The target is a DUF2087 domain-containing protein from Mycoplasmatota.

Target sequence: MKFDISDDDFNAFLETYVLSRTPLKFKEVPAKEKRKYMMLCMIIHHIDPTKIYHEFELNDILKPMVDDYVMIRRYLVDYGFLNREIDGSKYWVDCDLTEYSKFNKA

Starting nanobody, numbered sequentially rather than by an antibody scheme: QVQLVESGGGLVQAEGSLRLSCLVSGDIKDYASLGWYRQAPGKQREFVARIISDGNTKYADSVRGRFTISKDNSKKTLYLQMGSLQPEDTAVYYCRLNSGTIYWGQGTQVTVSS

Structure prediction before any mutation:
């Protein structure tokens, strides 16, 4: 993991930024990098790690979660959760989800 | 349980060829990517090549044109055909599978002598 995230850090993030867990929906994209990272750690569990996605399919997953889904899609790649083809045609999960298991809530 | 077992490594002269195999066994139906990584003594593990589930491939610049990745889904086997081998290709080669959990093989040694 990129940051050391305590349970207190995560609980404060949940209270401030998460509108709903089922379905997953966020108030906004956090400005602070550590909080933004926690958001990405939650979102990645909603992306099927065995599937190859076109950009529009991935957008359809992200749109219900947050207004600025394009920014989140870019961050998921930049922080190493997703990989993609250089032409942007295909995306897939390229991280070990077991590393982020505490962010996977029912 | 998922296991990756590499084979086909060995000692080869410069400009020679080797074919590495990685047998995927266990309860796995689907995955996004399979790939090869390598680690030379005293260096960090580095990307060599990968193939995603729809067949598209990518290579590290250092091996492009010399190495070919392929898979045989019926045999659950990933291959790396290595040609025009150089001493700089000497490393332990690891197979990697990502299905949401990352699995690594034990590695197979490739030694290229001048």
């Amino acid at each position: 993991m990129k940051f050391d995230i305590s349970d207190d850090d995560f609980n404060a993030f949940l209270e401030t930024y998460v509108l709903s867990r089922t379905p997953l929906k966020f108030k906004e994209v956090p400005a602070k990098e550590k909080r933004k990272y926690m958001m990405l750690c939650m979102i990645i569990h909603h992306i099927d790690p065995t599937k190859i996605y076109h950009e529009f399919e991935l957008n359809d997953i992200l749109k219900p979660m947050v207004d600025d889904y394009v920014m989140i899609r870019r961050y998921l790649v930049d922080y190493g959760f997703l990989n993609r083809e250089i032409d942007g045609s295909k995306y897939w999960v390229d991280c070990d989800l077991t590393e982020y298991s505490k962010f996977n809530k029912a | 349980q998922v296991q990756l077992v590499e084979s086909g490594g060995g000692l080869v002269q410069a400009e020679g060829s080797l074919r590495l195999s990685c047998l995927v066994s266990g309860d796995i139906k689907d995955y996004a990517s399979l790939g090869w990584y390598r680690q030379a003594p005293g260096k960090q593990r580095e990307f060599v090549a990968r193939i995603i589930s729809d067949g598209n491939t990518k290579y590290a610049d250092s091996v492009r044109g010399r190495f070919t990745i392929s898979k045989d889904n019926s045999k659950k086997t990933l291959y790396l055909q290595m040609g025009s081998l150089q001493p700089e290709d000497t490393a332990v080669y690891y197979c990697r599978l990502n299905s949401g959990t990352i699995y690594w093989g034990q590695g197979t040694q490739v030694t290229v002598s001048s």

All structures and binding outcomes here are computed predictions, not measurements.

Binder Ser99, in the CDR3 loop, grazes target Pro49 and Thr50. With the starting nanobody as the baseline, does Ser99Tyr sacrifice binding strength?

Prediction: Yes, a great deal, so the baseline stays. The mutant cannot be placed reliably on the target, perhaps because an aromatic ring is too bulky beside this target loop.

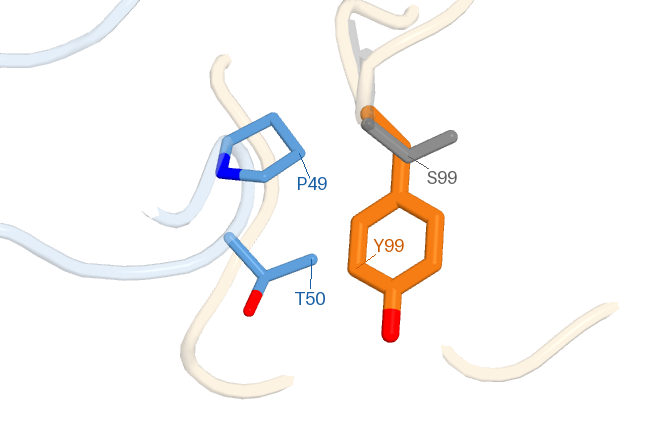
Ser99Tyr is overlaid on the baseline pose, with the old side chain in gray, the new one in orange, and target Pro49 and Thr50 in blue. In every panel, a dashed line is a polar contact in that particular model; the text goes by what most predictions agree on, which may be fewer bonds.

Binder Asp54, in CDR2, rests against target Lys90 and forms a salt bridge with it. Should Asp54Thr be a priority when choosing which binders to make?

Prediction: No, expected binding falls sharply, and Asp54 is kept. No dependable complex emerges. Threonine is neutral, so the loss of the charge pair is the likely cause.

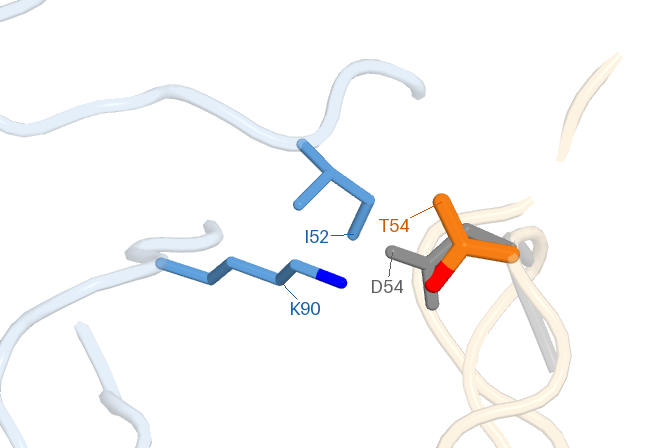
Asp54Thr is overlaid on the baseline pose beside target Ile52 and Lys90.

Binder Ser33 (CDR1) brushes target Trp92 and Asp94, binder Ser53 (CDR2) brushes target Ile52, and binder Gly100 (CDR3) shares a backbone hydrogen bond with target Leu97. Would Ser33Asn + Ser53Asn + Gly100Asp bind better or worse than the baseline?

Prediction: Much worse, and none of the mutations is kept. The mutant's position on the target is uncertain, so its contacts cannot show which change does the harm.

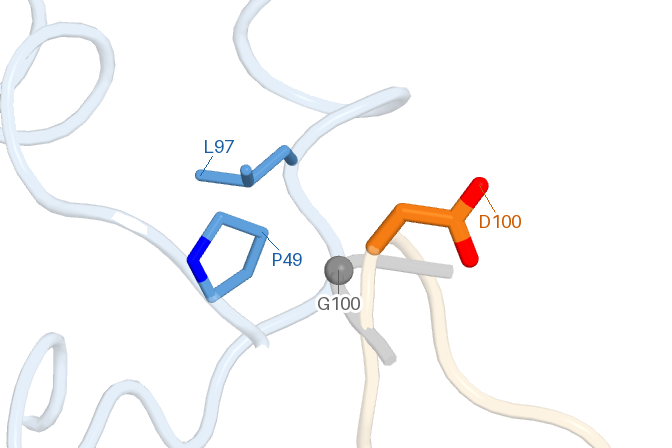
Gly100Asp is superimposed on the baseline pose near target Pro49 and Leu97.

Binder Ile52 (CDR2) lies against target Ile52 and Trp92. In CDR3, Gly100 has its backbone bond to target Leu97, and Thr101 skims target Asp96 and Thr98. Does Ile52Leu + Gly100Arg + Thr101Val sacrifice binding strength?

Prediction: No, modelled strength improves, and this mutant becomes the baseline. Leu52 keeps the same hydrophobic partners, and Val101 the same faint contacts. Arg100 forms a salt bridge with target Asp48 and leans on target Thr50, while binder Asn98 gains a hydrogen bond to target Asp94. The new charge pair may help, but no single mutation can be credited.

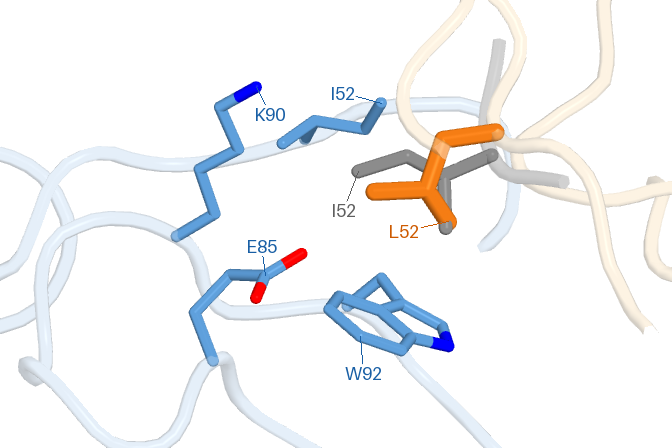
Ile52Leu is shown among target Ile52, Glu85, Lys90 and Trp92.

In CDR2, Ser53 lightly touches target Ile52, and Asn56 just reaches target Glu85 and Lys90. In CDR3, Ile102 sits against target Cys95 and Asp96. Should Ser53Asn + Asn56Gly + Ile102Phe be prioritized?

Prediction: No, computed binding drops steeply, and the baseline stands. Asn53 grazes target Thr50 and Ile52, and Gly56 has no lasting contact. Phe102 covers target Asp94, Cys95 and Asp96, with a backbone hydrogen bond to the last. Glycine may loosen CDR2, but the contacts do not explain so large a loss.

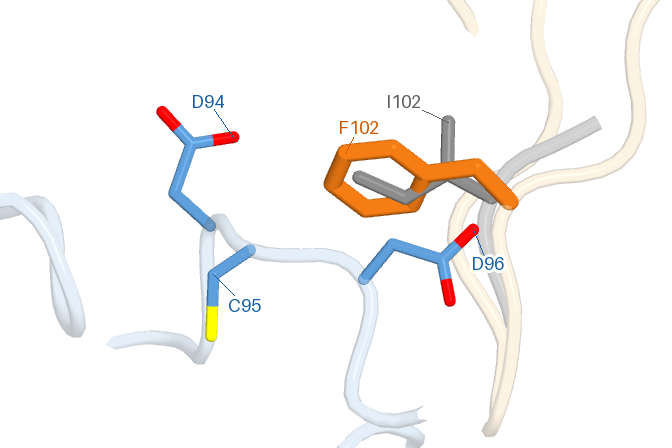
Ile102Phe is shown with target Asp94, Cys95 and Asp96.

Binder Asp30, in CDR1, rests on target Thr50. Would Asp30Lys bind better or worse than the baseline?

Prediction: Far worse, so Asp30 stays. The mutant finds no convincing binding position. A long, positive side chain may suit this spot less well than a short acid, although Asp30 has no salt bridge to the target that would explain the preference.

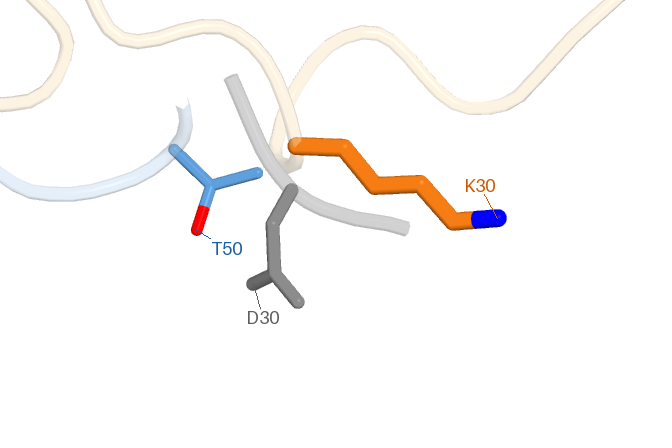
Asp30Lys is shown next to target Thr50.

Binder Asn98, in CDR3, hydrogen-bonds to target Asp94. Does Asn98Pro sacrifice binding strength?

Prediction: Yes, the predicted loss is large, and Asn98 is retained. The complex no longer takes a reliable shape. Proline cannot donate a hydrogen bond and also restricts the backbone, so it probably both removes the bond and distorts the loop.

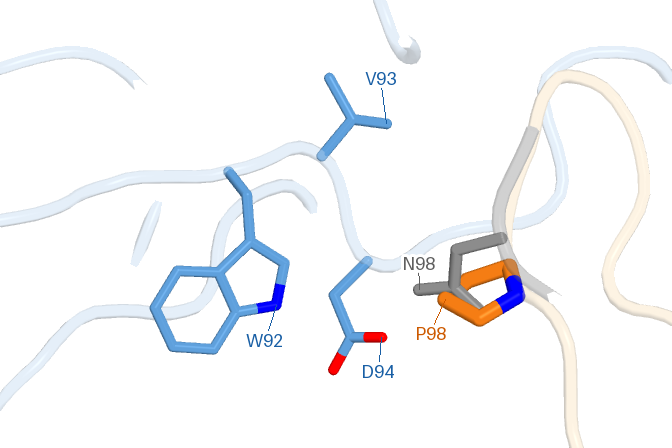
Asn98Pro is shown beside target Trp92, Val93 and Asp94.

Binder Asp30 and Arg100 both lean on target Thr50, and Arg100 also pairs with target Asp48. Binder Val101 skims target Asp96 and Thr98. Should Asp30Ser + Arg100Gly + Val101Thr be high on the list to make?

Prediction: No, expected binding falls heavily, and the baseline is unchanged. No trustworthy arrangement is found. Positions 100 and 101 return to their starting residues, giving up the arginine's charge, but that cost cannot be separated from the effect of serine at position 30.

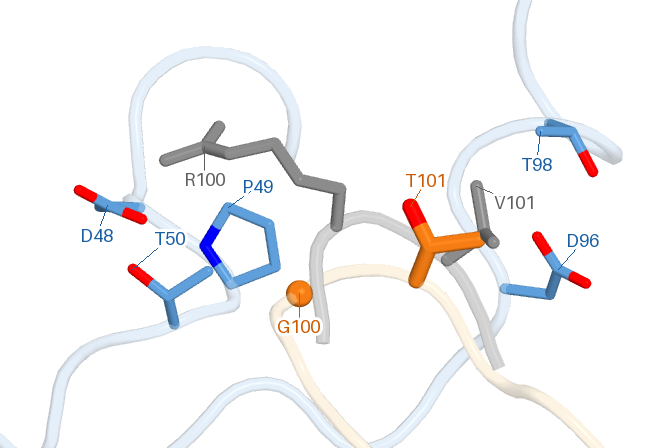
Arg100Gly and Val101Thr are overlaid on the baseline pose with target Asp48, Pro49, Thr50, Asp96 and Thr98.

Binder Arg50 (CDR2) forms a salt bridge with target Glu85 and lies on target Trp92. Binder Arg96 (CDR3) pairs with target Asp94, and binder Asp30 contacts target Thr50. Would Asp30Tyr + Arg50Tyr + Arg96Thr bind better or worse than the baseline?

Prediction: Much worse, and the mutant is set aside. Its placement is unresolved. Removing both arginines plausibly leaves the target's acids without partners, though neither arginine is tested alone and Tyr30 may also contribute.

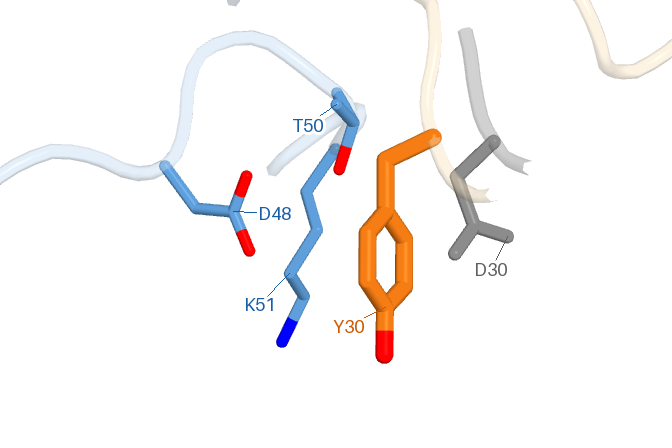
Asp30Tyr is superimposed on the baseline pose near target Asp48, Thr50 and Lys51.

Binder Asp30 rests on target Thr50, binder Ser99 grazes target Pro49 and Thr50, and binder Val101 grazes target Asp96 and Thr98. Does Asp30Lys + Ser99Thr + Val101Thr cost binding strength?

Prediction: Yes, modelled strength declines, and the baseline holds. Lys30 still lies against target Thr50, Thr99 brushes target Pro49, and Thr101 hydrogen-bonds to target Asp96. Binder Arg100 also settles against target Leu97 and bonds with it, backbone to backbone. The loss is milder than with Asp30Lys alone, which suggests that one or both threonines partly offset the lysine.

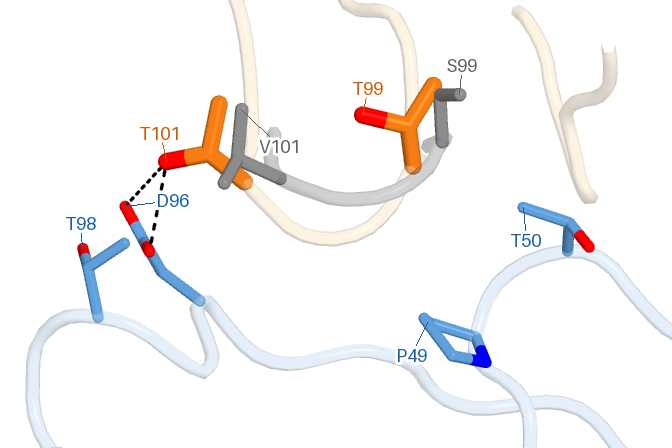
Val101Thr and Ser99Thr are shown with target Pro49, Thr50, Asp96 and Thr98.

In the baseline, binder Ser99 has only glancing contact with target Pro49 and Thr50. Should Ser99Thr on its own be prioritized?

Prediction: Yes, predicted binding rises, and this mutant is the new baseline. Thr99 itself merely brushes target Pro49, and the new contacts appear elsewhere. Binder Ala32 meets target Thr50, binder Asn56 rests on target Lys90, and binder Arg100 gains a backbone hydrogen bond with target Leu97. Threonine branches close to the backbone, so it may steady CDR3 in a shape that seats the whole binder better, without the bulk of tyrosine.

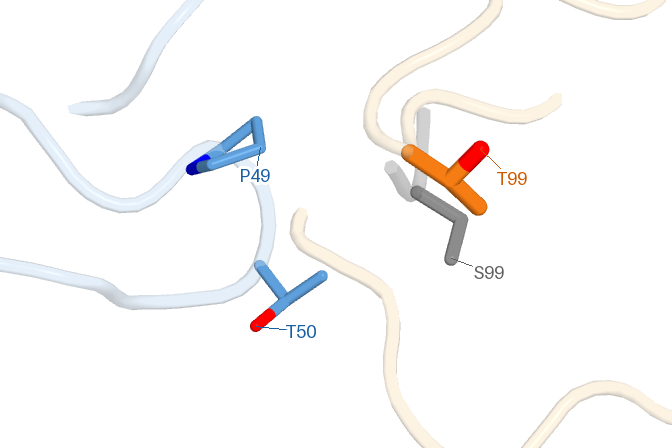
Ser99Thr is shown beside target Pro49 and Thr50.

Binder Ser33 just reaches target Trp92, and binder Arg96 forms a salt bridge with target Asp94. Binder Asn98 hydrogen-bonds to that same aspartate and to the backbone of target Val93. Would Ser33Trp + Arg96Ser + Asn98Tyr bind better or worse than the baseline?

Prediction: Far worse, and nothing is carried forward. There is no credible bound structure to inspect. The mutations probably dismantle the polar network around target Asp94 while crowding the area with large rings.

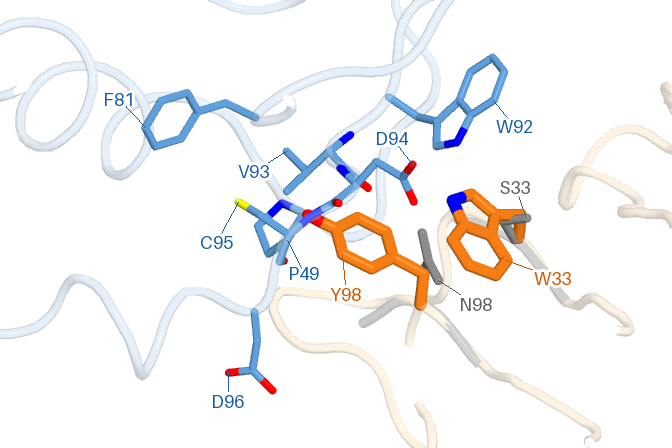
Asn98Tyr and Ser33Trp are overlaid on the baseline pose near target Pro49, Phe81 and the stretch from Trp92 to Asp96.

Binder Leu52 nestles against target Ile52 and Trp92. Does Leu52Ala sacrifice binding strength?

Prediction: Yes, computed strength drops greatly, so Leu52 remains. The mutant has no well-defined place on the target. Isoleucine and leucine both reach this hydrophobic patch, whereas alanine's methyl group is probably too short to cover it.

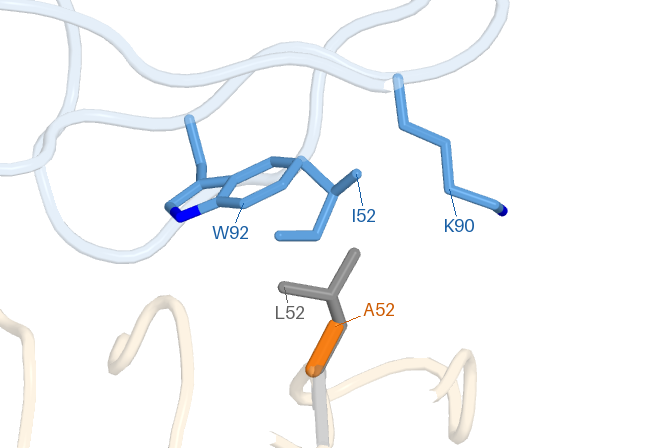
Leu52Ala is superimposed on the baseline pose with target Ile52, Lys90 and Trp92.

Binder Asp30 sits on target Thr50, binder Asn56 sits on target Lys90, and binder Val101 skims target Asp96 and Thr98. Does Asp30Asn + Asn56Thr + Val101Pro deserve priority?

Prediction: No, expected binding falls, and the baseline stays. Asn30 and Pro101 keep their predecessors' contacts, and Thr56 hydrogen-bonds to target Lys90, but binder Arg100 loses its backbone bond with target Leu97. The neighboring proline may bend CDR3 out of register, although the other mutations, including the loss of charge at position 30, could matter too.

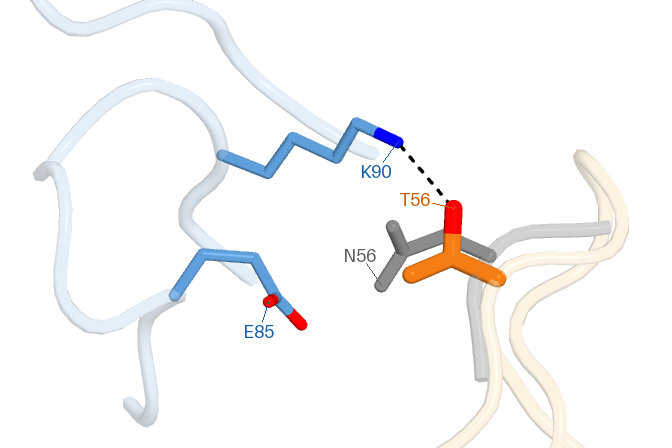
Asn56Thr is shown with target Glu85 and Lys90.

Binder Ile102 lies across target Cys95 and Asp96 and makes a backbone hydrogen bond to the latter. Would Ile102Asn bind better or worse than the baseline?

Prediction: Much worse, and Ile102 is kept. Asn102 preserves both interactions with target Asp96 but loses target Cys95. Binder Arg96 gains a hydrogen bond to the backbone of target Asp94, yet binder Ala32 leaves target Thr50, and binder Asn98 loses its bond to target Val93. A nonpolar side chain against the cysteine seems to help hold the wider interface in place.

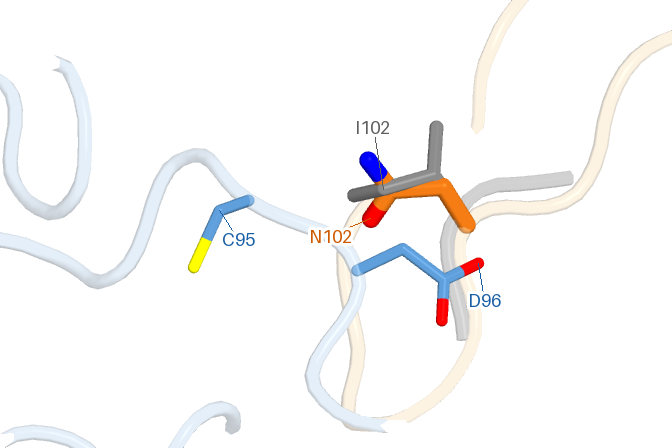
Ile102Asn is shown beside target Cys95 and Asp96.

In CDR1, Asp30 contacts target Thr50, and Ala32 fits against target Thr50 and Trp92. In CDR3, Thr99 brushes target Pro49. Does Asp30Glu + Ala32Pro + Thr99Asn sacrifice binding strength?

Prediction: Yes, by a wide margin, so the baseline stands. Glu30 only grazes target Thr50, Pro32 adds target Ile52 to alanine's contacts, and Asn99 lightly touches target Pro49, Thr50, Val93 and Cys95. Binder Ser33 now presses on target Trp92, while binder Asn56 slips off target Lys90. The binder may be seated less favorably, and giving up the helpful Thr99 could be part of the cause.

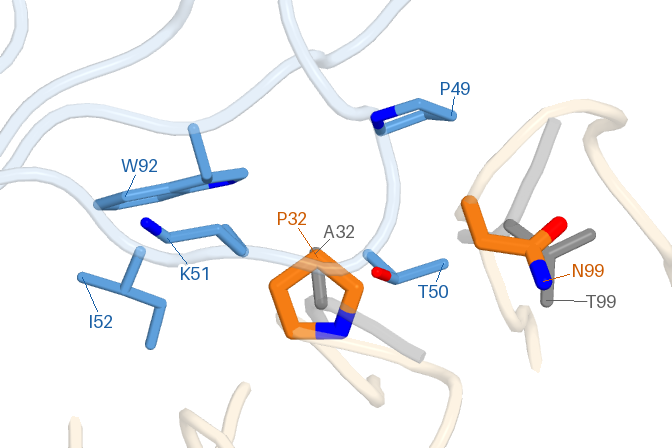
Ala32Pro and Thr99Asn are shown with target Pro49, Thr50, Lys51, Ile52 and Trp92.

Binder Ser53 makes only marginal contact with target Ile52. Should Ser53Tyr be prioritized?

Prediction: No, modelled binding falls sharply, and Ser53 stays. Tyr53 makes the same faint contact, so the contacts do not account for the loss. The shape of CDR2 may favor a small residue here, which would also fit the earlier mutants containing Ser53Asn.

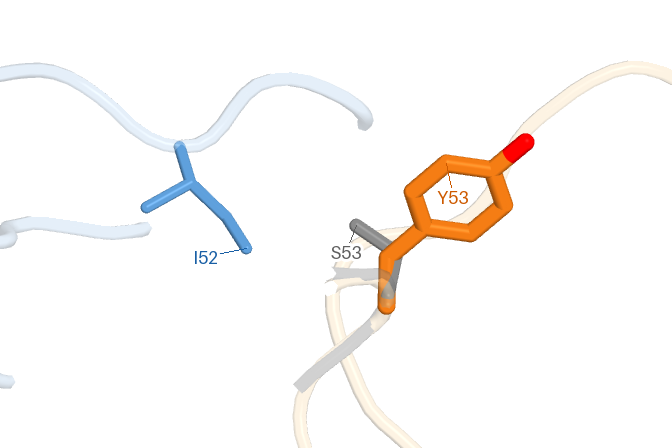
Ser53Tyr is shown next to target Ile52.

Binder Val101 lightly touches target Asp96 and Thr98. Would Val101Asn bind better or worse than the baseline?

Prediction: Far worse, and Val101 is retained. Asn101 skims the same target residues, leaving the result unexplained by contacts. Asparagine has different backbone preferences from valine and may change how CDR3 presents its neighbors.

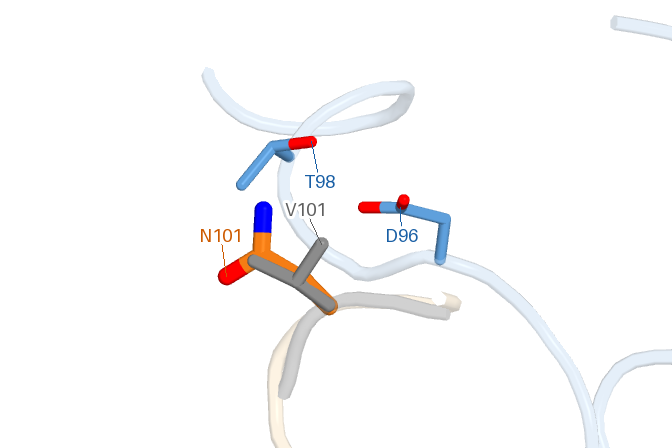
Val101Asn is shown with target Asp96 and Thr98.

The best design overall carries Ile52Leu + Ser99Thr + Gly100Arg + Thr101Val. It is predicted to bind far better than the starting nanobody, and its interface is modelled with confidence.

Final sequence: QVQLVESGGGLVQAEGSLRLSCLVSGDIKDYASLGWYRQAPGKQREFVARILSDGNTKYADSVRGRFTISKDNSKKTLYLQMGSLQPEDTAVYYCRLNTRVIYWGQGTQVTVSS

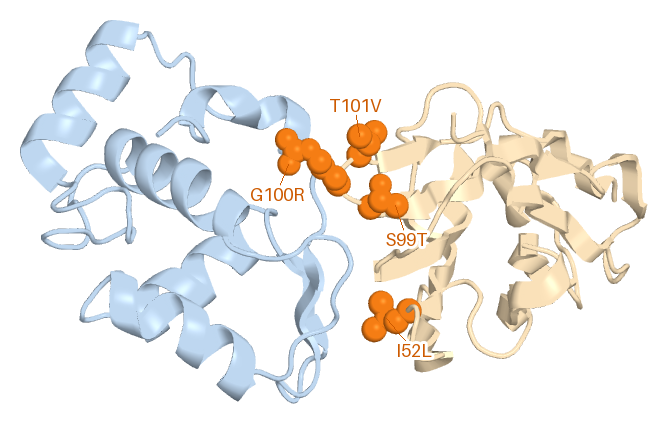
The whole final complex is shown with the target in pale blue, the binder in pale orange, and the side chains that differ from the start as orange spheres.

Against this target, the predictions favor hydrophobic contact surrounded by matched charges. Binder position 52 needs a sizeable aliphatic side chain, such as leucine, to cover target Ile52 and Trp92, with binder Ala32 and Arg50 also lying against the tryptophan. Around that patch, binder Arg50, Asp54 and Arg96 pair with target Glu85, Lys90 and Asp94, respectively. Of these charges, only Asp54 is tested alone. Binder Asn56 adds contact with target Lys90, and binder Asp30 rests on target Thr50. Every mutant that replaces Asp30 is predicted to bind less well, though most carry other changes too.

In CDR3, the predictions favor Asn98 for its hydrogen bonds to target Val93 and Asp94, a small branched threonine at 99, valine at 101, and nonpolar Ile102 against target Cys95. In the final model, binder Arg100 lies against target Pro49 and Leu97 and bonds to the Leu97 backbone. Its earlier salt bridge to target Asp48 is absent there and so appears dispensable.

The predictions argue against neutralizing the paired charges, shrinking binder position 52, putting proline at 98, placing tyrosine at 53 or 99, or placing asparagine at 101 or 102. They also call for care at positions 53, 99 and 101, which hardly touch the target yet can each change predicted binding greatly.